# A nanobody against a 2Fe-2S cluster binding protein, step by step

Our starting design is a nanobody of 116 residues, set against a 2Fe-2S iron-sulfur cluster binding domain-containing protein from Gammaproteobacteria. Every structure and binding outcome here comes from computation, not from experiment.

The target: MPSITYIKADNEEITLNVPSGMTLMHGATLNNIDGLLAECGGAMICATCHCYIDQQFVNKIKPASAGERDKLRIVNTPMPNSRLACQIPVTEAIEGIRVYLPASQVLNR

The starting binder: QVQLQESGGGLVQAGGSLRLSCVASGRTSSSDIMVWFRQAPGKERKFVAAINSRGALYAESVKGRFTISRDNAKNTVHLQMNSLKPEDTAVYYCHSLDTTLGLEYWGKGTQVTVSS

The two are predicted to dock like this:
Amino acid sequence: MPSITYIKADNEEITLNVPSGMTLMHGATLNNIDGLLAECGGAMICATCHCYIDQQFVNKIKPASAGERDKLRIVNTPMPNSRLACQIPVTEAIEGIRVYLPASQVLNR
Amino acid sequence: QVQLQESGGGLVQAGGSLRLSCVASGRTSSSDIMVWFRQAPGKERKFVAAINSRGALYAESVKGRFTISRDNAKNTVHLQMNSLKPEDTAVYYCHSLDTTLGLEYWGKGTQVTVSS
Repeated sequence: MPSITYIKADNEEITLNVPSGMTLMHGATLNNIDGLLAECGGAMICATCHCYIDQQFVNKIKPASAGERDKLRIVNTPMPNSRLACQIPVTEAIEGIRVYLPASQVLNR
Repeated sequence: QVQLQESGGGLVQAGGSLRLSCVASGRTSSSDIMVWFRQAPGKERKFVAAINSRGALYAESVKGRFTISRDNAKNTVHLQMNSLKPEDTAVYYCHSLDTTLGLEYWGKGTQVTVSS
């Protein structure tokens, strides 16, 4: 199981082992990490699973689809490394990935 | 150690329903995450549904058709599968997960076959 470190906005770090076949959103949600709302359960319709991916892993994950890029325009504080956690599958390639959580999942409307 | 035993698989016509059960035996922690995975022949294992103390999560391909539930008194997890499609054909695995300790336990699987 790949090891994933979630870094909350207050810099608290939580390291979890998440099996391949799940997403970064599943790892956070099933372990009650407060910082991802995932209101739509990963359907990519609500954009409330926003996170920032550590730059050294950006090339090791599936690129954002056009649909994901559209949703990222309305997340709180979008950055070039912004992703939706529900769209990033857990694979062995991301062992040791660091995932930064925003302070809020309130959307920019 | 935890042992997981699945049951309820079988052959069913498209549009039909099946209910899978997974009975856990041995010592379990209060933080157990229970998961259903499935694997079609020659394919990678895929997430189906998970349940913890706060609720349930579903793969998009099964949302609205499958329901995961848990009976903690009997250490049993269920997967109710409705409106079954041929693409649901797979071996379904029960999985007990402790993401903090990195512990995982797998059942032997139960075959689900959906004919058109």

We number each chain sequentially, without an antibody numbering scheme. The binder's Ile33, Ala50, Asn52 and Leu57 gather around Leu30, on a target helix. Its Val35, Phe37 and Phe47 cover the target's loop residue Met22. From CDR3, Leu97 meets the target's Met1 and Pro19, while Thr99 lies along the strand at Leu16 and Asn17.

Each step makes one or two replacements in the incumbent, the best design so far.

## Step 1: Arg54Gly and Thr99Arg

We begin with Arg54Gly and Thr99Arg, and predicted binding heads sharply downward. Arg54, in CDR2, hydrogen-bonds to the target's Asn32, and Thr99 to its Asn17 and Asn31. Glycine gives up the first bond, and arginine may be too long for the others. The variant cannot be placed reliably, and either replacement could be responsible.

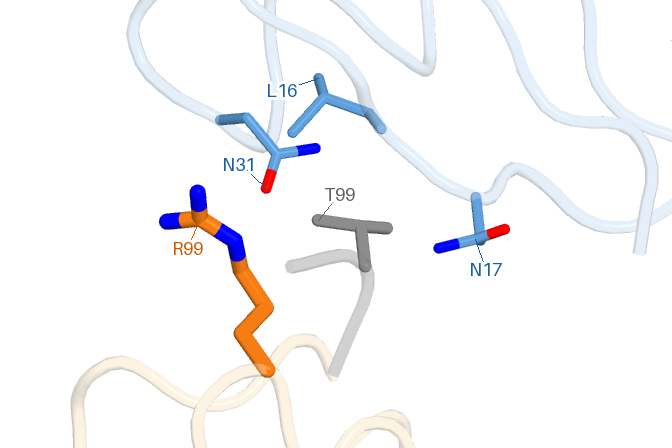
Thr99Arg, laid onto the earlier pose, with the old side chain gray, the new one orange, and the target's Leu16, Asn17 and Asn31 blue. The close-ups each come from a single predicted structure, whose polar contacts are dashed; a bond that most other predictions lack is treated as absent in the text.

## Step 2: Gly55Lys

Gly55Lys appears to improve predicted binding. Glycine at this CDR2 position makes no lasting contact, whereas lysine reaches the target's Thr29. Its long hydrocarbon stem may add some buried surface at the helix, although the binder's Val35 loses touch with the target's Met22. This becomes the incumbent.

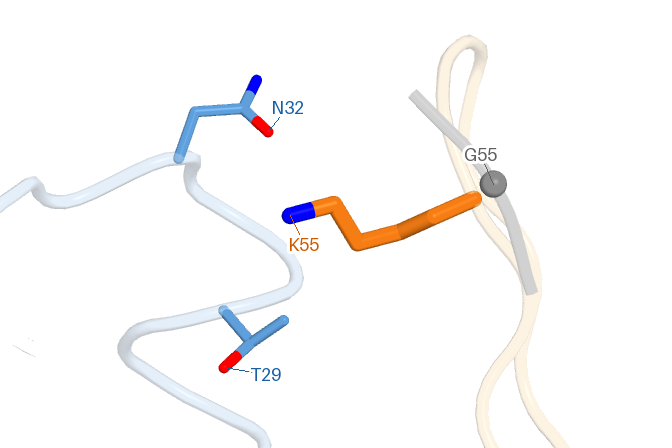
Gly55Lys near the target's Thr29 and Asn32.

## Step 3: Leu57Tyr and Asp98Leu

Leu57Tyr with Asp98Leu is likely a setback for predicted binding. In CDR2, tyrosine keeps leucine's contacts with the target's His26, Thr29 and Leu30, adds Met25 and Gly41, and hydrogen-bonds to Thr29, which the binder's Lys55 no longer touches. Position 98, in CDR3, makes no steady contact either way. The contacts do not explain the decline, and we keep the incumbent.

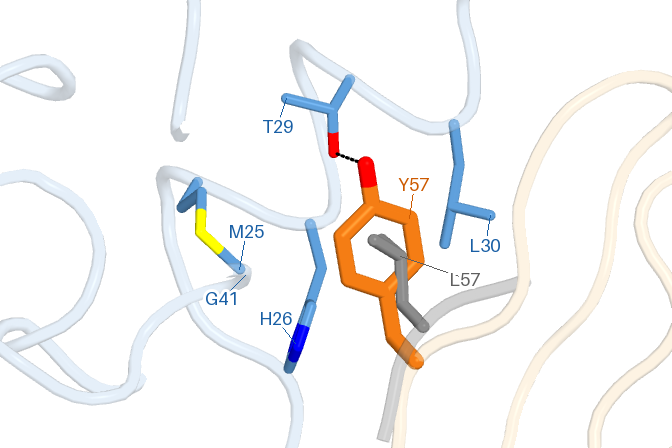
Leu57Tyr with the target's Met25, His26, Thr29, Leu30 and Gly41.

## Step 4: Asn52Gln and Glu104Thr

With Asn52Gln and Glu104Thr, the binder is predicted to hold the target far less firmly. Asn52, in CDR2, rests against the target's Leu30 and hydrogen-bonds to its backbone, while Glu104, in CDR3, touches the target's Met1. One side chain lengthens and the other shortens, so either could miss its partner. No dependable pose emerges.

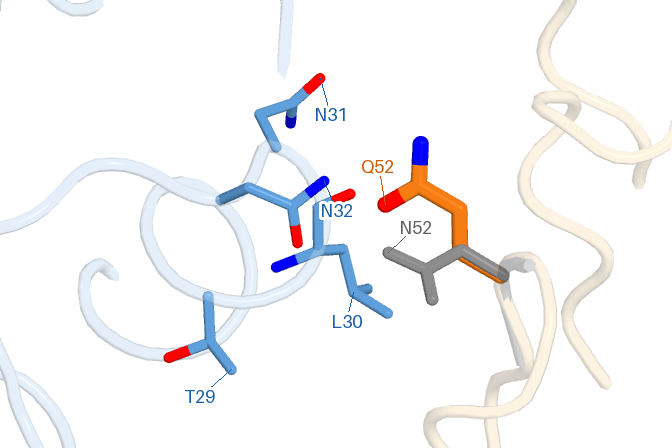
Asn52Gln, laid onto the earlier pose, beside the target's Thr29, Leu30, Asn31 and Asn32.

## Step 5: Ile33Leu and Asn52His

Versus the incumbent, Ile33Leu with Asn52His is predicted to bind much worse, and its position is uncertain. Both original residues contact the target's Leu30. Leucine moves a branch point in CDR1, and histidine puts a ring where a small amide sat, so together they may spoil the fit around that residue.

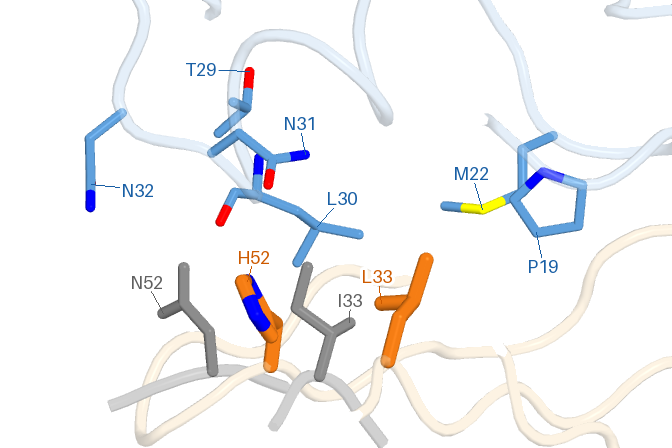
Asn52His and Ile33Leu near the target's Pro19, Met22, Leu30 and Asn32.

## Step 6: Ala50Phe and Lys55Tyr

Ala50Phe and Lys55Tyr may render the binder far weaker, by prediction, than the incumbent. Ala50, in CDR2, touches the target's Leu30 with just a methyl group, and Lys55 leans on the target's Thr29. Aromatic rings could crowd the helix, but with no settled pose we cannot say which one matters.

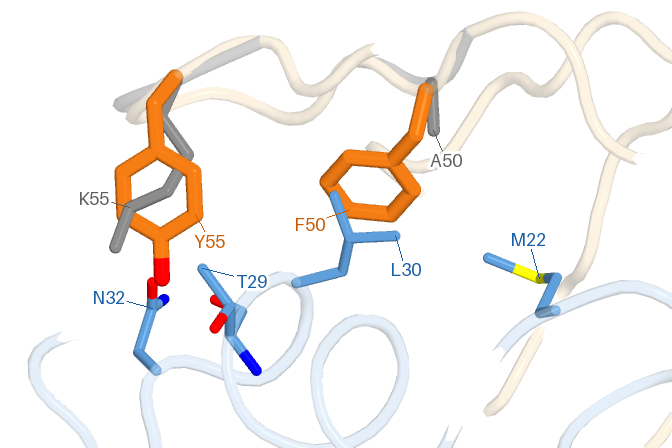
Lys55Tyr and Ala50Phe, laid onto the earlier pose, with the target's Met22, Thr29, Leu30 and Asn32.

## Step 7: Ala50Leu

For Ala50Leu alone, the direction of predicted binding is steeply downward, and the binder finds no clear placement. Leucine should suit the target's hydrophobic Leu30 chemically, so size is the likelier problem. If alanine already fills the gap, that would account for the phenylalanine variant too.

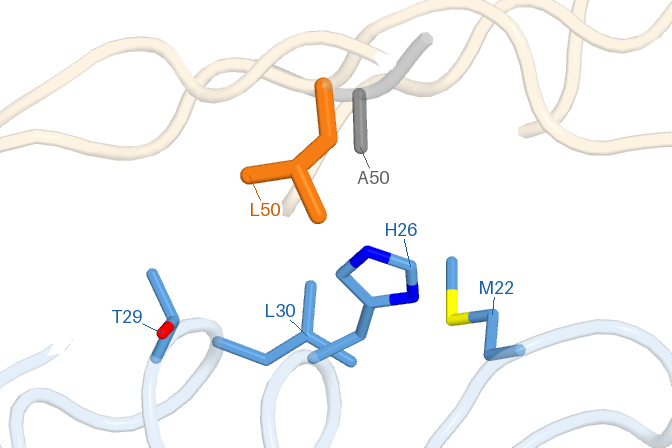
Ala50Leu beside the target's Met22, His26, Thr29 and Leu30.

## Step 8: Asn52Ile and Lys55Leu

Asn52Ile with Lys55Leu appears to impair predicted binding severely, leaving the pose unresolved. Isoleucine cannot supply asparagine's hydrogen bond to the backbone of the target's Leu30. Leucine also removes the charge and some of the reach of the lysine beside the target's Thr29, so both may contribute.

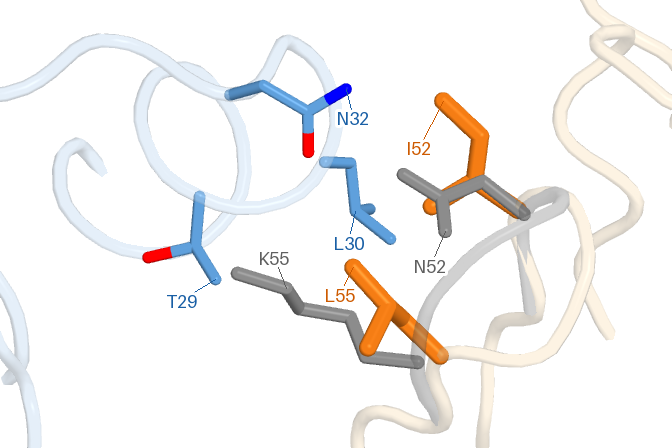
Asn52Ile and Lys55Leu, laid onto the earlier pose, near the target's Thr29, Leu30 and Asn32.

## Step 9: Ala50Pro and Leu97Lys

Ala50Pro with Leu97Lys is likely a major setback, with no trustworthy complex predicted. Proline may distort the binder's backbone opposite the target's Leu30. Lysine brings a charge where leucine meets the target's nonpolar Met1 and Pro19. Either could be costly.

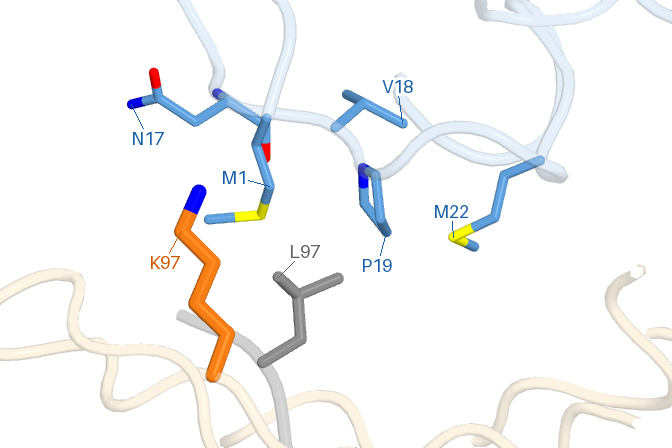
Leu97Lys, laid onto the earlier pose, with the target's Met1, Asn17, Val18, Pro19 and Met22.

## Step 10: Ile33Val

With Ile33Val, the binder is expected to hold the target less firmly. Valine still touches the target's Leu30, but it is one carbon smaller and presumably fills the space less well. Keeping a contact need not mean keeping its quality.

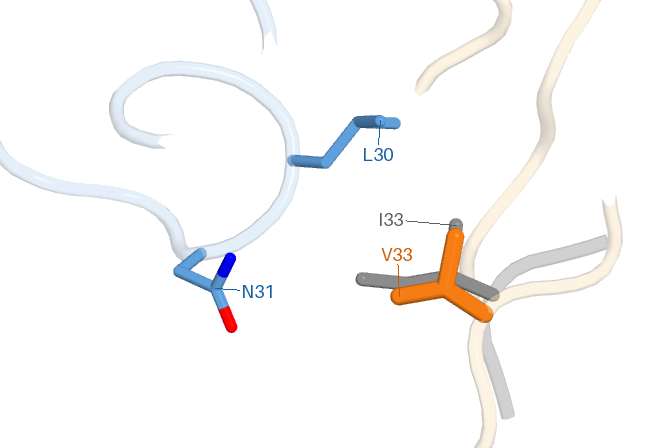
Ile33Val next to the target's Leu30 and Asn31.

## Step 11: Asn52Gln

Versus the incumbent, Asn52Gln by itself is predicted to bind far worse, with no reliable pose. The amide survives but sits one carbon farther out, so the bond to the backbone of the target's Leu30 probably needs asparagine's exact reach. This replacement would be enough to explain step 4.

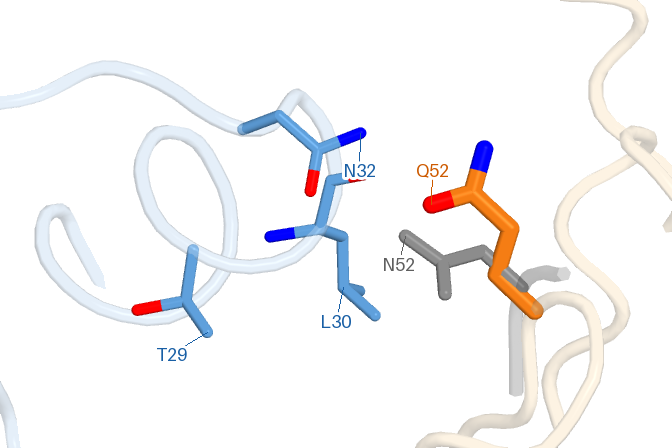
Asn52Gln facing the target's Thr29, Leu30 and Asn32.

## Step 12: Leu97Phe and Thr99Gly

Leu97Phe and Thr99Gly may render the binder stronger, according to the prediction. Phenylalanine keeps the target's Met1 and Pro19 and extends to Met22. The binder's Val35 regains Met22 as well, and its His95 meets Pro19. Glycine retains only the backbone-to-backbone bond with the target's Asn17, giving up Leu16 and Asn31.

Fuller hydrophobic packing plausibly outweighs those losses, though we cannot separate the two effects. Both replacements enter the incumbent.

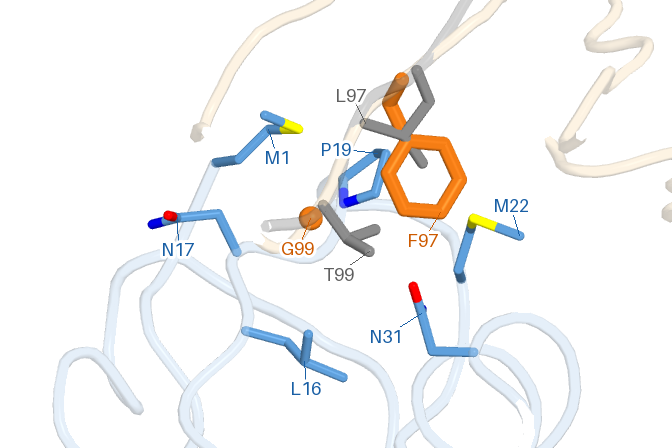
Leu97Phe and Thr99Gly with the target's Met1, Leu16, Asn17, Pro19, Met22 and Asn31.

## Step 13: Ile33Leu and Phe97Tyr

Taking Ile33Leu with Phe97Tyr, we see predicted binding turn sharply downward, and the pose shifts. Tyrosine stays with the target's Met1 but leaves Pro19 and Met22, hydrogen-bonding to Asn17 instead. Leucine touches the target's Pro19 as well as Leu30.

The binder's Lys55 and Glu104 gain hydrogen bonds, but its Gly99 loses the backbone link to Asn17, its Val35 loses Met22, and its Asn52 no longer nestles against Leu30. New polar bonds seem a poor exchange for that fit, whichever replacement drives the shift.

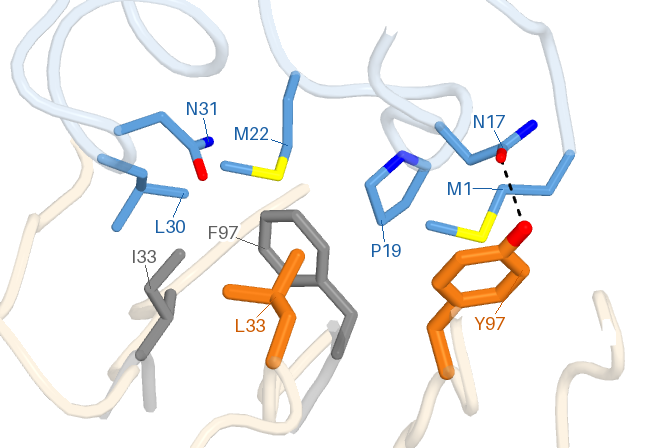
Phe97Tyr and Ile33Leu among the target's Met1, Asn17, Pro19, Met22, Leu30 and Asn31.

## Step 14: Val35Phe and Asn52Phe

Val35Phe with Asn52Phe appears to impair predicted binding greatly, and no convincing arrangement is found. Val35, in CDR1, already reaches the target's Met22, so a ring may overfill that space. The second ring removes the bond to the backbone of the target's Leu30, which may be damaging enough.

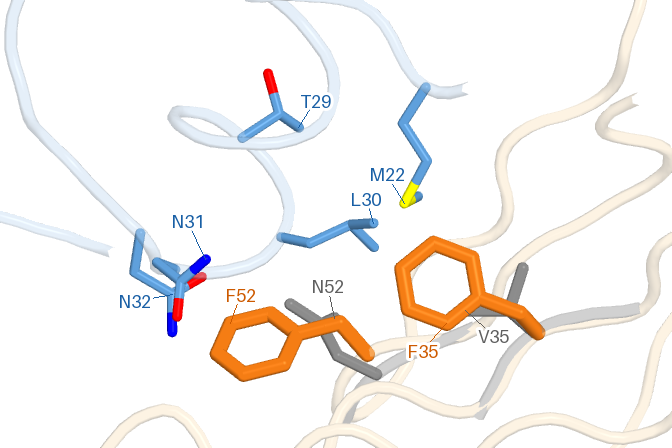
Asn52Phe and Val35Phe, laid onto the earlier pose, near the target's Met22, Thr29, Leu30 and Asn32.

## Step 15: Leu57Tyr and Gly99Ser

Leu57Tyr with Gly99Ser is likely an improvement in predicted binding. Tyrosine again widens leucine's footprint to the target's Met25 and Gly41 and hydrogen-bonds to Thr29. Serine keeps the backbone pairing with the target's Asn17, adds hydrogen bonds to that backbone and to Asn31, and touches Leu16. Meanwhile, the binder's Ala50, Lys55 and Lys63 lose their contacts with Leu30, Thr29 and Cys40, respectively.

We carry both forward. Tyrosine makes the same contacts as in step 3, so the difference may lie with Asp98Leu there, serine here, or the changed surroundings.

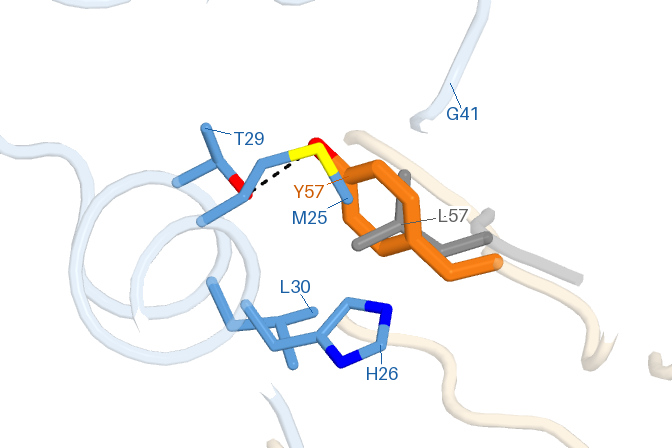
Leu57Tyr against the target's Met25, His26, Thr29, Leu30 and Gly41.

## Step 16: Phe97Gln and Glu104Val

With Phe97Gln and Glu104Val, the binder is predicted to grip the target much less firmly, and its placement becomes doubtful. Glutamine offers a polar amide where the ring covers the target's Met1, Pro19 and Met22. Valine shortens the other side chain touching Met1, so this patch may suffer twice.

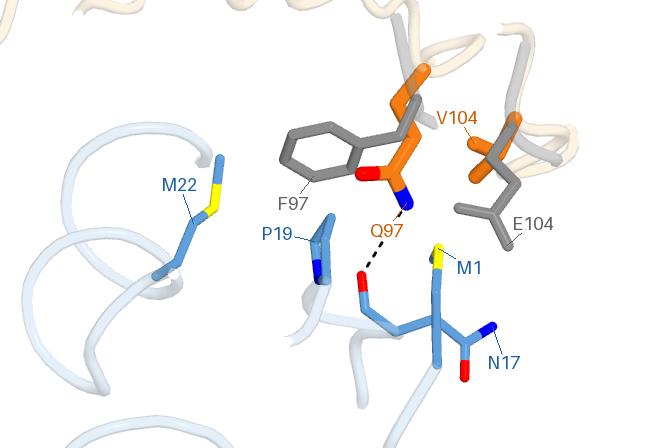
Phe97Gln and Glu104Val by the target's Met1, Asn17, Pro19 and Met22.

## Step 17: Val35Ala and Ser99His

Versus the incumbent, Val35Ala with Ser99His is expected to bind far worse, without a well-defined pose. Alanine may leave a hollow beside the target's Met22. Histidine, like arginine earlier, may be too bulky where serine bonds to the target's Asn17 and Asn31. Neither explanation is tested alone.

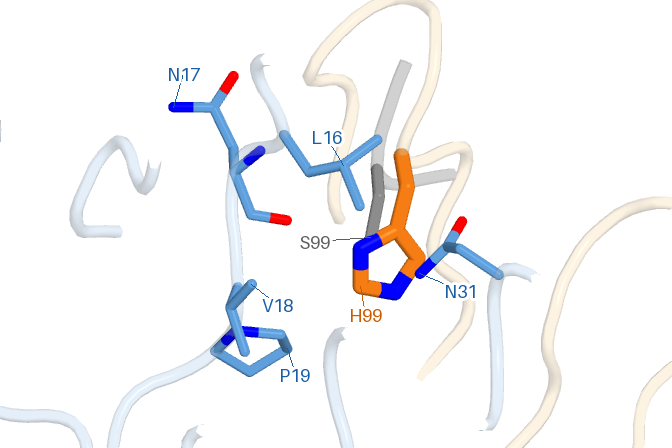
Ser99His alongside the target's Leu16, Asn17, Val18, Pro19 and Asn31.

## Step 18: Phe97Met

Phe97Met may render the binder weaker in the prediction. Methionine touches the same target residues, Met1, Pro19 and Met22, and the binder even recovers contacts through Ala50 and Lys63 and gains a hydrogen bond through Ser99. The contacts alone do not explain this. Perhaps a flat, rigid ring fits the patch better than a flexible chain.

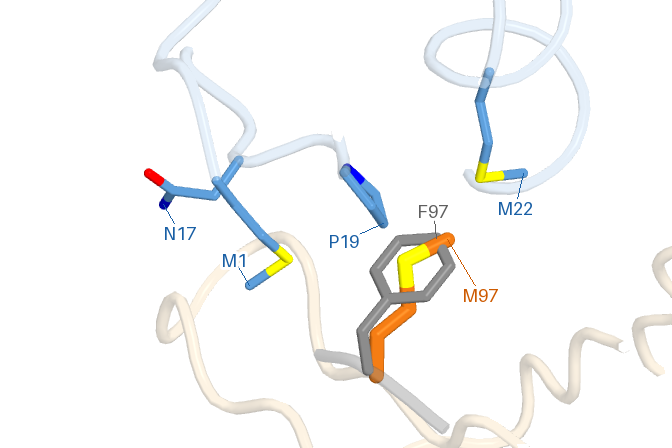
Phe97Met with the target's Met1, Asn17, Pro19 and Met22.

## Step 19: Ile33Glu and Asn52Leu

For Ile33Glu with Asn52Leu, predicted binding goes a long way downward, and the complex is left undetermined. Glutamate would put a charge against the target's hydrophobic Leu30, while leucine cannot hydrogen-bond to that residue's backbone. Both seem mismatched to this part of the helix.

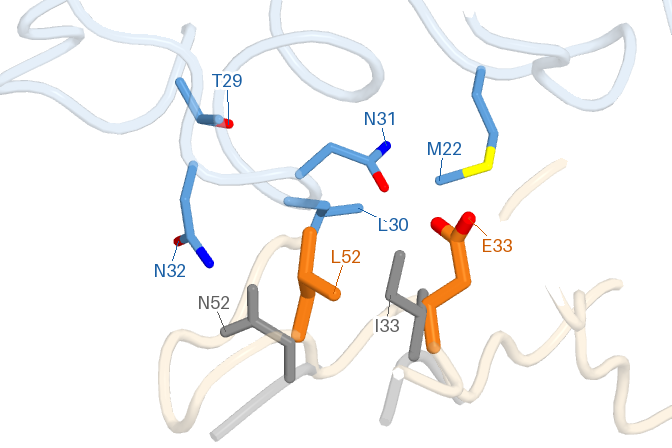
Asn52Leu and Ile33Glu, laid onto the earlier pose, near the target's Met22, Leu30, Asn31 and Asn32.

## The final design

The best design overall is the incumbent from step 15: QVQLQESGGGLVQAGGSLRLSCVASGRTSSSDIMVWFRQAPGKERKFVAAINSRKAYYAESVKGRFTISRDNAKNTVHLQMNSLKPEDTAVYYCHSFDSTLGLEYWGKGTQVTVSS

It differs from the start by Gly55Lys, Leu57Tyr, Leu97Phe and Thr99Ser. Its predicted binding is far better, and its interface is modelled with confidence.

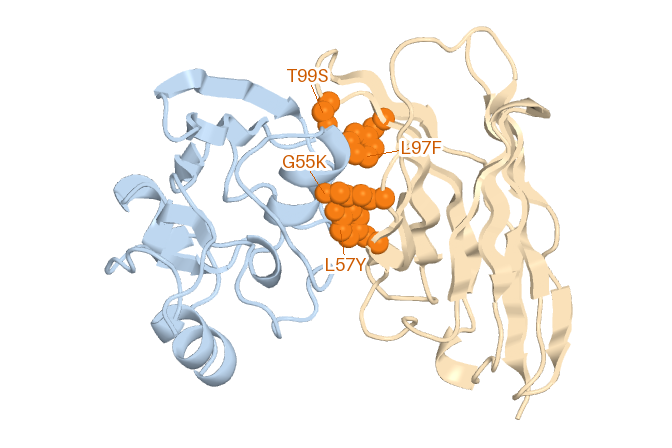
The whole final complex, with the target pale blue, the binder pale orange, and the side chains that differ from the start as orange spheres.

## What this target wants from a binder

Around the target's Leu30, the predictions favor a close fit: isoleucine at binder position 33, a small alanine at 50, and asparagine at 52 to bond with the backbone. Every variant that replaces Asn52 fares badly, even with glutamine alone. Tyr57 offers broad coverage of the helix and a bond to the target's Thr29, though it is only tested in pairs. Lys55 helps when introduced, but ends with no steady contact.

Over the target's Met1, Pro19 and Met22, the predictions favor a hydrophobic surface, with phenylalanine at binder position 97, supported by Val35, Phe37 and Phe47. At 99 they favor a small residue that preserves backbone pairing with the target's Asn17, and serine also reaches Asn31. The binder's Arg54 and Glu104 remain against the target's Asn32 and Met1, though their individual worth is untested.

The clearest things to avoid in the binder are added bulk at 50, replacing Asn52, trimming Ile33, and trading the ring at 97 for a flexible chain. With less certainty, since the evidence comes from pairs, the predictions also discourage polar or charged groups at 33 and 97, resizing Val35, and large side chains at 99.